User: How does an antibody cover exposed hydrophobic side chains while accommodating the charges among them? That is the problem posed by this site on a winged helix-turn-helix domain-containing protein from Parabacteroides.

Target: MLKVLSPKDFKLLYQLSEPLNQPVSREKLFQEIWEGKEAHDSLNNSISRLRKLLERDTTLSIDAVKGVGYILQKKTYSPHRN

Starting Fv: VH: QVQLQESGPGLVKPSETLSLTCTVSGFPASNISVHWVRQAPGKGLEWLGVILGSKIPRYNTPFTSRLTISVDTSKNQFSLKLSSVTAADTAVYYCARLGFSDDNHWGQGTLVTVSS VL: EIVLTQSPDFQSVTPKEKVTITCRASQSVSDSLHWYQQKPDQSPKLLIKHASTLQSGIPSRFSGSGSGTDFTLTINSLEAEDAATYYCQQILYPPWTFGQGTKLEIK

Predicted starting complex, target first:
């Protein structure tokens, strides 16, 4: 819900959504959201809050991409999930 | 070069559903965010909502019960539906690509009049 | 919701004069504020992004300043083509509200 997200959390969701299914670098996220400061703890906390926000939609996930950043993915259901 | 163009009926009767489409050219509609903004005649701009990455709709609070924003990626089109309209919903409706970065592209707008 | 209040609502101006339009936010939006120009029957056109950054293709007579709650759009030597309505918009967080607008007319 828009009213439950902080400004930075909403910006993060927006950045990860455009484009969806493509990694967004930590450098870009720091530049766009934290004015270029390397706010690793704040980013981690914001990612954690977004994961909780999205947890009920099993087709969406935010994954870390080692050495790069984060990706918001839209997944097709696997018939073997159950 | 990104272009957006709104289309839909110019006249809608009160209590019915206003339905508009936004056709995107020069860029795939998949995985982009499209905003809807309206402007009542002689009035200012009002943000209605967004569909983030063509997947995640978010609506301005007064519209959460009446507004649906969706996409048909096969047609490269976004859609807006506003139910239970009144004369207060008479406006020019814009679709737009509004980003935190340099993306700022507006459609030409389409007037929708709500009248009996 | 963040309310943006512009001043003045309307101004009649002489070409070559300096024009100042203000936008006041009900709470801090940092530098997350854009300025738009809208001419009759046209969509809004972005002039200034992030309070002070001139958008590509916009004449240098346009400038923006401010941060927090108080912002200013300046046209340093008004031209006849600048007759339009001007809006501020905050993009800190939704709803991404707009100011009520400032209409400039040429004397």
């Amino acid at each position: 819900m828009l009213k439950v997200l902080s400004p930075k959390d909403f910006k993060l969701l927006y950045q990860l959504s455009e484009p969806l299914n493509q990694p967004v670098s930590r450098e870009k996220l720091f530049q766009e959201i934290w004015e270029g400061k390397e706010a690793h703890d704040s980013l981690n906390n914001s990612i954690s809050r977004l994961r909780k926000l999205l947890e009920r939609d099993t087709t969406l996930s935010i994954d870390a991409v080692k050495g790069v950043g984060y990706i918001l993915q839209k997944k097709t259901y696997s018939p073997h999930r159950n | 070069q990104v272009q957006l163009q709104e289309s839909g009926p110019g006249l809608v009767k009160p209590s019915e559903t206003l339905s508009l489409t936004c056709t995107v050219s020069g860029f795939p509609a998949s995985n982009i965010s499209v905003h809807w903004v309206r402007q009542a005649p002689g009035k200012g701009l009002e943000w209605l909502g967004v569909i983030l990455g063509s997947k995640i709709p978010r609506y301005n609070t007064p519209f959460t019960s009446r507004l649906t924003i969706s996409v048909d990626t096969s047609k490269n089109q976004f859609s807006l539906k506003l139910s239970s309209v009144t004369a207060a919903d008479t406006a020019v409706y814009y679709c737009a690509r509004l980003g935190f970065s340099d993306d700022n592209h507006w459609g030409q707008g389409t007037l929708v009049t709500v009248s009996s | 919701e963040i309310v943006l209040t512009q001043s003045p609502d309307f101004q009649s101006v002489t070409p070559k004069e300096k024009v100042t339009i203000t936008c006041r936010a009900s709470q801090s939006v940092s530098d997350s504020l854009h300025w738009y120009q809208q001419k009759p029957d046209q969509s809004p056109k972005l002039l200034i992004k992030h309070a002070s950054t001139l958008q590509s293709g916009i004449p240098s007579r346009f400038s923006g300043s401010g941060s927090g709650t108080d912002f200013t759009l300046t046209i340093n030597s008004l031209e006849a083509e600048d007759a339009a309505t001007y809006y501020c918009q905050q993009i800190l967080y939704p709803p991404w509200t707009f100011g009520q607008g400032t209409k400039l007319e040429i004397k």

Model: It needs matching nonpolar surfaces, plus partners for the polar groups it buries. Here, target Leu2, Pro7, Phe10, Leu13 and Tyr14 offer packing surface, while target Lys3, Lys11 and Glu18 bring charge. All structures and binding effects discussed here are computed, not measured. Numbering is sequential along each chain, and each mutant is compared with the template, the best design so far.

User: What does VL L92M do to the strength of the complex?

Model: Nothing notable is predicted. In CDR-L3, leucine rests against target Pro7, whereas methionine only grazes Pro7 and Lys11. The starting design remains the template.

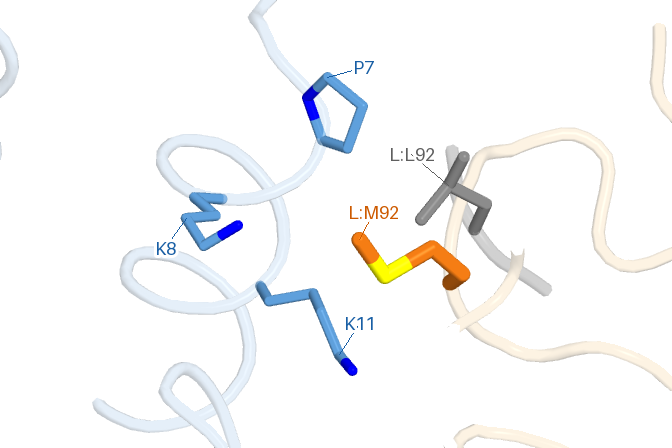
VL L92M near target Pro7, Lys8 and Lys11, with the old side chain gray, the new one orange and target residues blue. These views use one predicted model apiece and draw its polar contacts as dashes; only those that persist from model to model count as bonds in the text.

User: Predict the direction in which VH H35I shifts affinity.

Model: Downward; predicted affinity drops. This CDR-H1 histidine packs against target Tyr14 and hydrogen-bonds to it. Isoleucine cannot make that bond, a plausible cause, although the mutant cannot be placed reliably on the target.

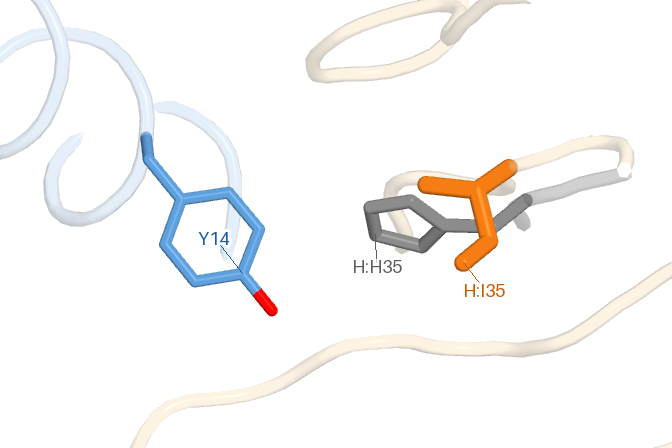
VH H35I beside target Tyr14.

User: Does VH L52F weaken or strengthen the binder's grip?

Model: It is predicted to weaken it. Leucine in CDR-H2 lies against target Leu13 and Tyr14. A rigid aromatic ring may be too bulky there, but the mutant's binding geometry is uncertain.

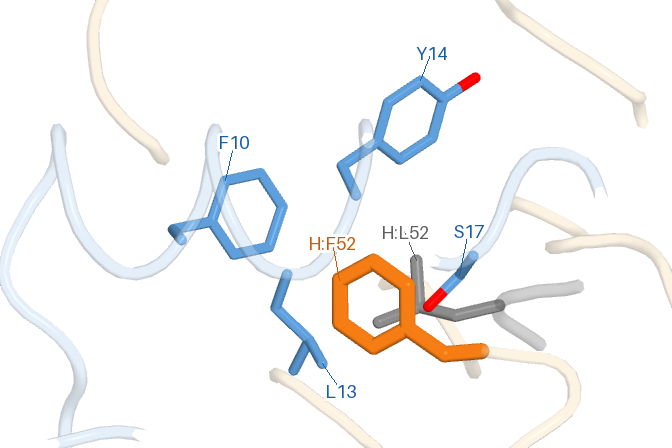
VH L52F among target Phe10, Leu13, Tyr14 and Ser17.

User: What does VH R97Y do to the complex?

Model: It weakens it, by prediction. The CDR-H3 arginine forms a salt bridge with target Glu18, which neutral tyrosine cannot reproduce. Lost charge pairing is the likely cost, though no dependable structure emerges for the mutant complex.

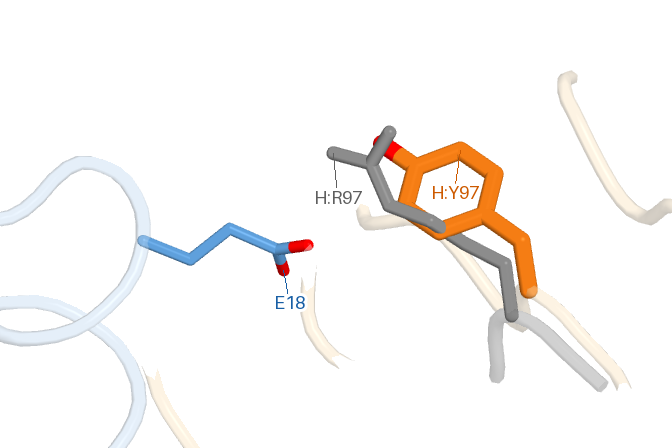
VH R97Y near target Glu18, with the mutant laid onto the earlier design's pose.

User: Which way does VL L92Y shift affinity?

Model: Neither way; computed affinity is about the same. Tyrosine covers target Pro7 as leucine does. Hydrogen bonds appear elsewhere and VH Arg58 loses target Leu2, with no clear net benefit, so the template keeps leucine.

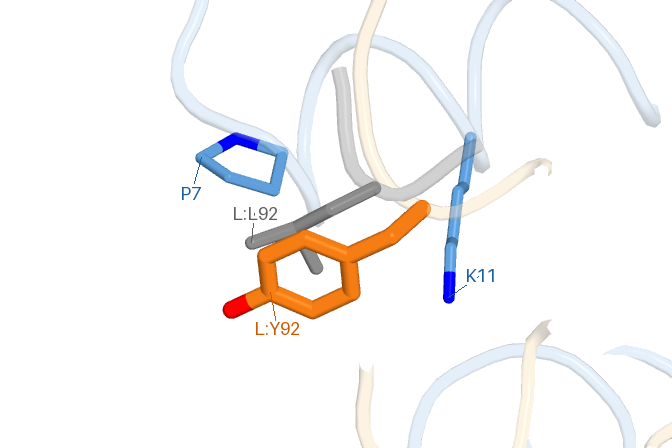
VL L92Y beside target Pro7 and Lys11.

User: Does VH L52M loosen or tighten the grip?

Model: Neither, the modelled grip is essentially unchanged. Methionine keeps target Tyr14 and trades Leu13 for Phe10. Its flexible chain may adapt where phenylalanine cannot, but it is not carried forward.

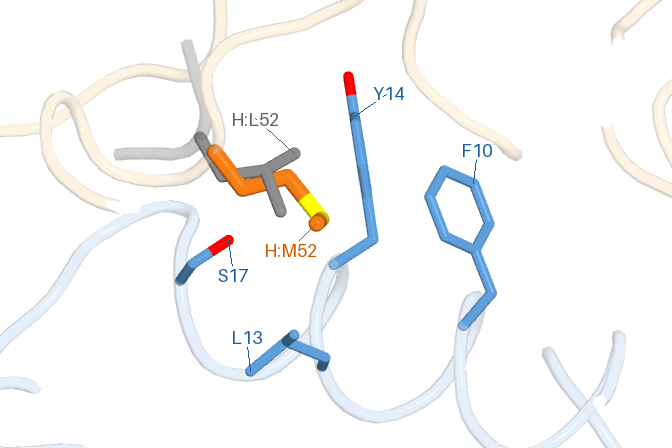
VH L52M among target Phe10, Leu13, Tyr14 and Ser17.

User: What does VH R58E do to binding strength?

Model: It strengthens predicted binding, and this mutant becomes the template. Both side chains at this CDR-H2 position touch target Leu2. Elsewhere, VH Thr61 gains a hydrogen bond to target Lys3, and VH Ser33 packs against target Glu18. A negative charge probably suits the neighbourhood of the target's amino terminus and Lys3 better than a positive one.

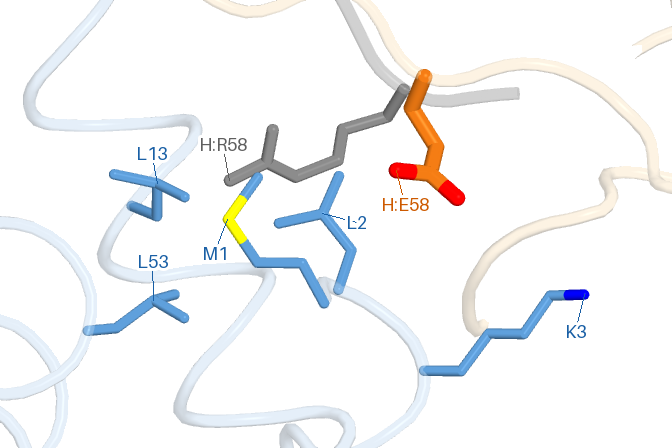
VH R58E near target Met1, Leu2 and Lys3.

User: Predict how VH R97H shifts affinity.

Model: Downward; affinity is expected to fall. The mutant's placement is unreliable, but histidine is shorter than arginine and mostly neutral. Like tyrosine, it probably cannot replace the salt bridge to target Glu18.

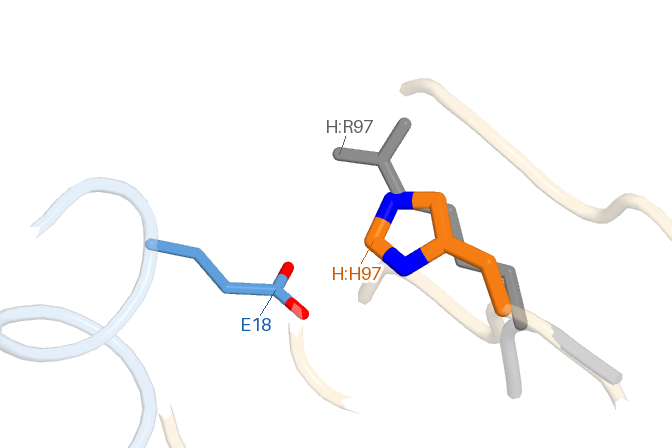
VH R97H beside target Glu18.

User: Does VL P94L weaken or strengthen the grip?

Model: It strengthens the predicted grip greatly and joins the template. Proline in CDR-L3 touches only target Phe10 in the preceding template, while leucine reaches Leu2 and Lys3 too. VH Glu58 also gains hydrogen bonds to the backbone of target Met1 and Lys3, although VL Trp96 loses target Tyr14. The longer nonpolar side chain seems to fill space between the target's amino-terminal segment and Phe10.

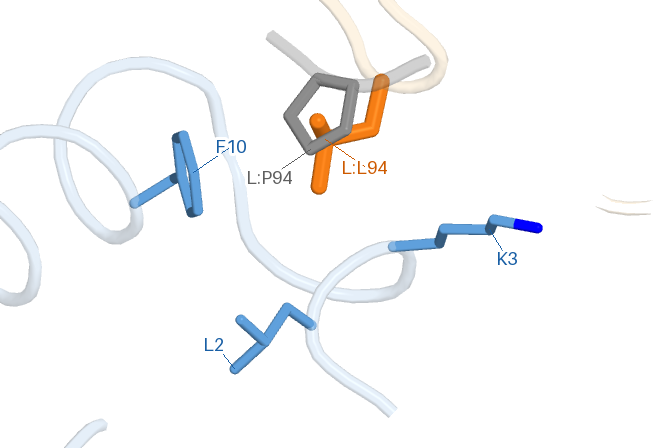
VL P94L with target Leu2, Lys3 and Phe10.

User: What does VH S101Y do to the strength of the complex?

Model: It weakens it sharply in the prediction. The CDR-H3 serine has no steady target contact, while tyrosine packs against target Glu32 and hydrogen-bonds to its backbone. Meanwhile, VH Glu58 gains a salt bridge to target Lys3 but loses its bond to that residue's backbone and its packing against target Met1. These exchanges do not readily explain so large a drop.

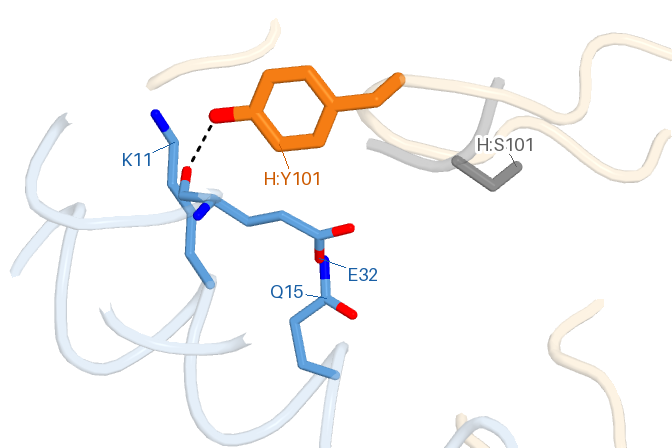
VH S101Y near target Lys11, Gln15 and Glu32, with the old binder laid onto the new pose.

User: In which direction does VH I56G move affinity?

Model: Downward; modelled affinity drops. This CDR-H2 isoleucine nestles among target Leu2, Leu13 and Leu60, whereas glycine scarcely reaches Leu2. Removing the side chain probably leaves that hydrophobic cluster poorly covered.

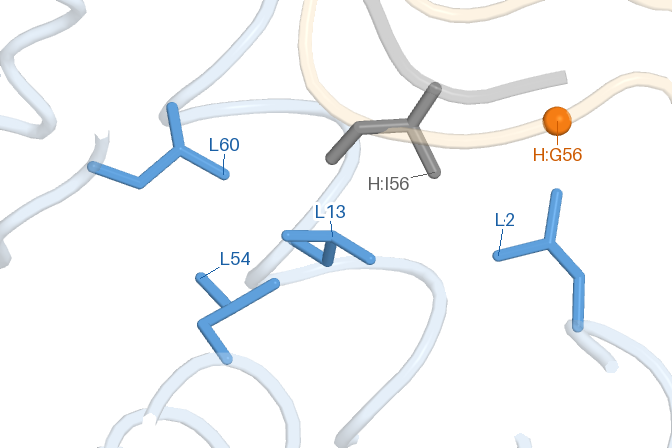
VH I56G among target Leu2, Leu13, Leu54 and Leu60.

User: Does VH N31S weaken or strengthen the hold on the target?

Model: Neither, the predicted hold is much the same. Both side chains in CDR-H1 lie against target Pro19, suggesting that the amide is dispensable. The template keeps asparagine.

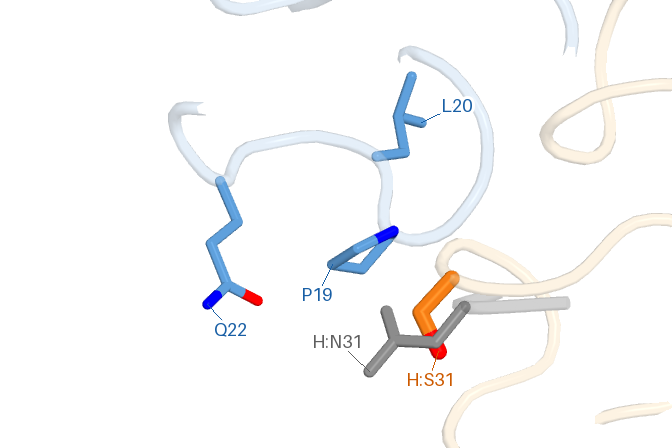
VH N31S near target Pro19, Leu20 and Gln22.

User: What does VH I56K do to the complex?

Model: It is predicted to weaken it severely, with no trustworthy bound arrangement. Lysine would bring a charge where isoleucine meets three target leucines. Together with the glycine mutant, this suggests that the position needs nonpolar bulk.

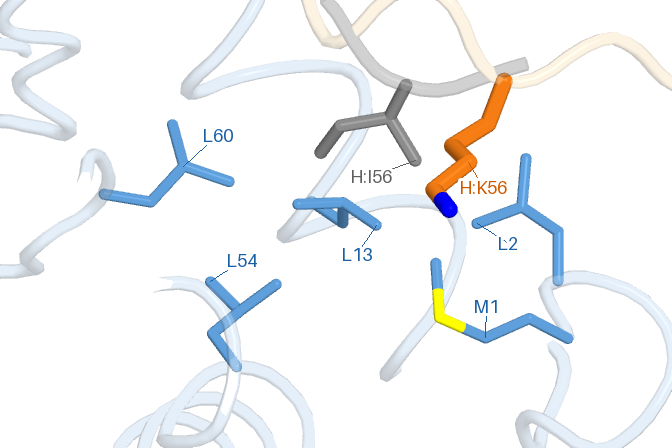
VH I56K near target Leu2, Leu13, Leu54 and Leu60.

User: Predict the direction in which VH F100L shifts affinity.

Model: Downward; computed affinity falls. The CDR-H3 phenylalanine spans target Phe10, Lys11 and Tyr14, while leucine keeps only the last two. VH Ser33 also loses target Tyr14. A broad ring appears to cover this helix face better.

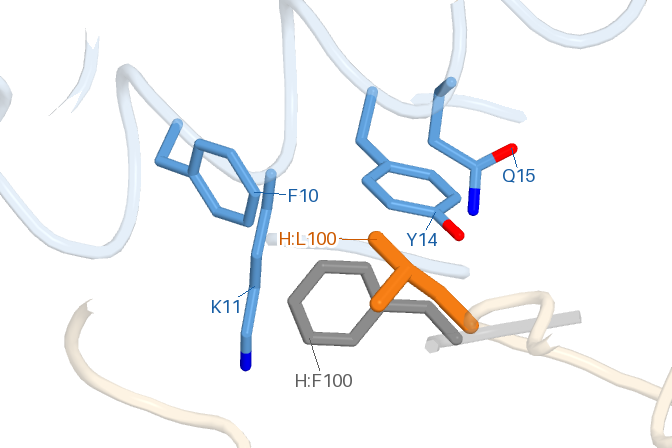
VH F100L against target Phe10, Lys11, Tyr14 and Gln15.

User: Does VH K55M loosen or tighten the grip?

Model: It tightens the predicted grip and is carried into the template. The CDR-H2 lysine lies against target Leu60, whereas methionine packs against target Lys74; VH Ile56 also loses target Leu13. Methionine may help by offering a long side chain without a positive charge next to the target's lysine.

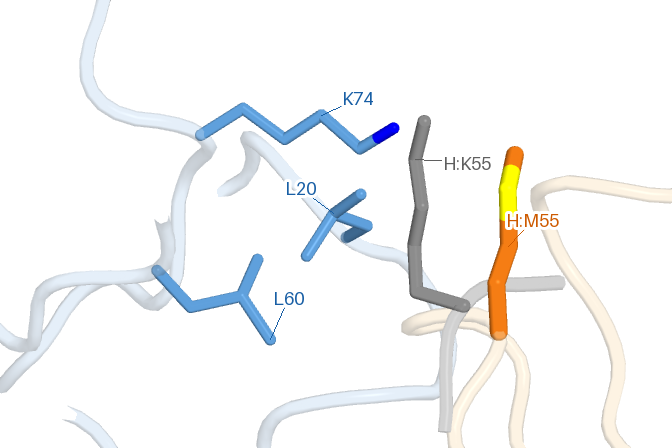
VH K55M near target Leu20, Leu60 and Lys74.

User: What does VH S54R do to binding strength?

Model: It weakens predicted binding. The CDR-H2 serine hydrogen-bonds to target Ser17, and arginine gives that up to lean on target Leu20. The new packing apparently does not repay the loss of a short polar link.

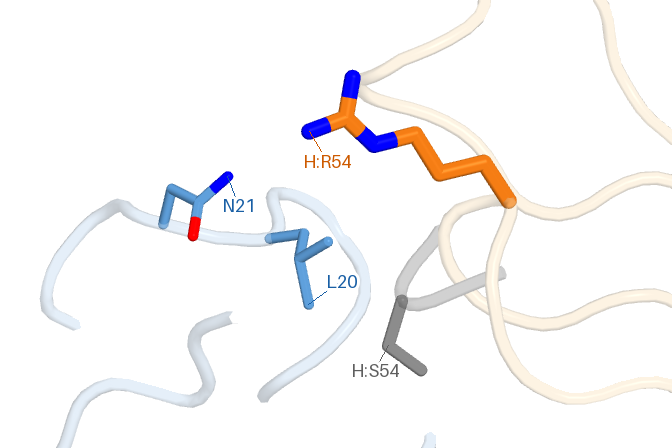
VH S54R near target Leu20 and Asn21, with the old binder laid onto the new pose.

User: Which way does VH S33A shift affinity?

Model: Neither way; expected affinity is about the same. Alanine in CDR-H1 no longer packs against target Glu18, but keeps the backbone hydrogen bond to it and the contact with target Tyr14. The hydroxyl seems to matter little, and serine stays.

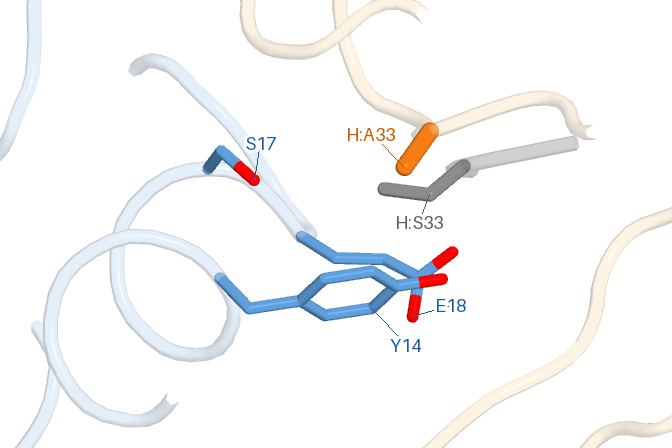
VH S33A with target Tyr14, Ser17 and Glu18.

User: Does VH L52I weaken or strengthen the grip?

Model: It weakens the modelled grip. Leucine in this template touches target Leu2, Leu13 and Tyr14, and isoleucine swaps Leu13 for Phe10. Methionine makes that swap without penalty in an earlier template, so the cause may instead be isoleucine's branching close to the backbone.

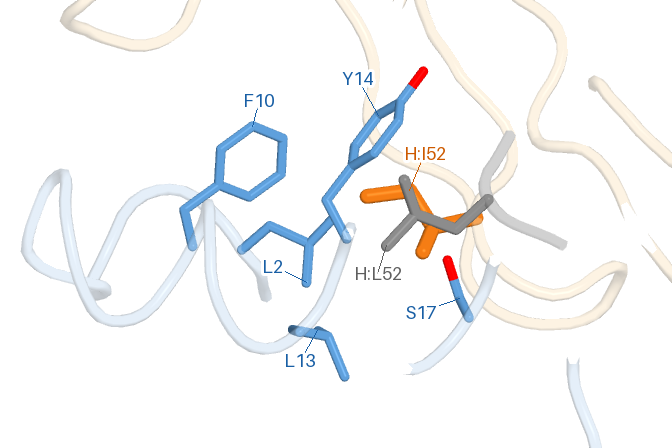
VH L52I among target Leu2, Phe10, Leu13 and Tyr14.

User: Which design is best overall, and what does this target want from a binder?

Model: The best carries VH R58E, VH K55M and VL P94L. It is predicted to bind far better than the starting design, with a confidently modelled interface.

Final design: VH: QVQLQESGPGLVKPSETLSLTCTVSGFPASNISVHWVRQAPGKGLEWLGVILGSMIPEYNTPFTSRLTISVDTSKNQFSLKLSSVTAADTAVYYCARLGFSDDNHWGQGTLVTVSS VL: EIVLTQSPDFQSVTPKEKVTITCRASQSVSDSLHWYQQKPDQSPKLLIKHASTLQSGIPSRFSGSGSGTDFTLTINSLEAEDAATYYCQQILYLPWTFGQGTKLEIK

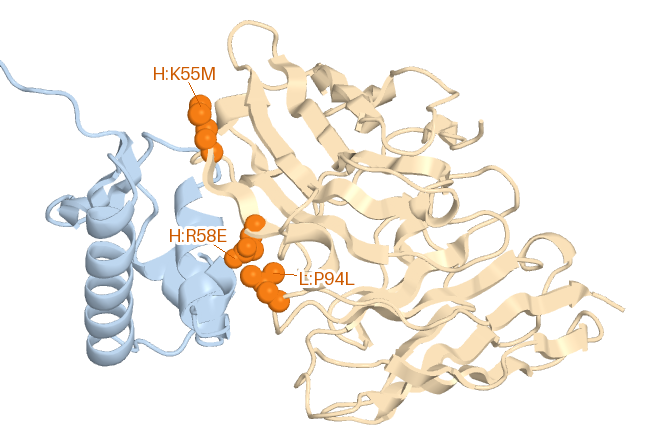
The whole final complex, with the target pale blue, the binder pale orange and the side chains changed by VH K55M, VH R58E and VL P94L as orange spheres.

The predictions favor well-fitted nonpolar side chains over target Leu2, Phe10, Leu13, Tyr14 and Leu60: leucine at VL 94, isoleucine at VH 56, phenylalanine at VH 100, and leucine or methionine at VH 52.

Around that patch, they favor specific polar partners: VH His35 for target Tyr14, VH Ser54 for target Ser17, and VH Arg97 for target Glu18. Glutamate at VH 58 suits the target's amino-terminal segment, and neutral methionine at VH 55 suits target Lys74. VL 92, VH 31 and VH 33 tolerate the substitutions tried.

The predictions argue against positive charge at VH 54, 55, 56 and 58, and against removing it at VH 97. They also disfavor glycine at VH 56, phenylalanine or isoleucine at VH 52, and tyrosine at VH 101, where new contacts come with much weaker computed binding.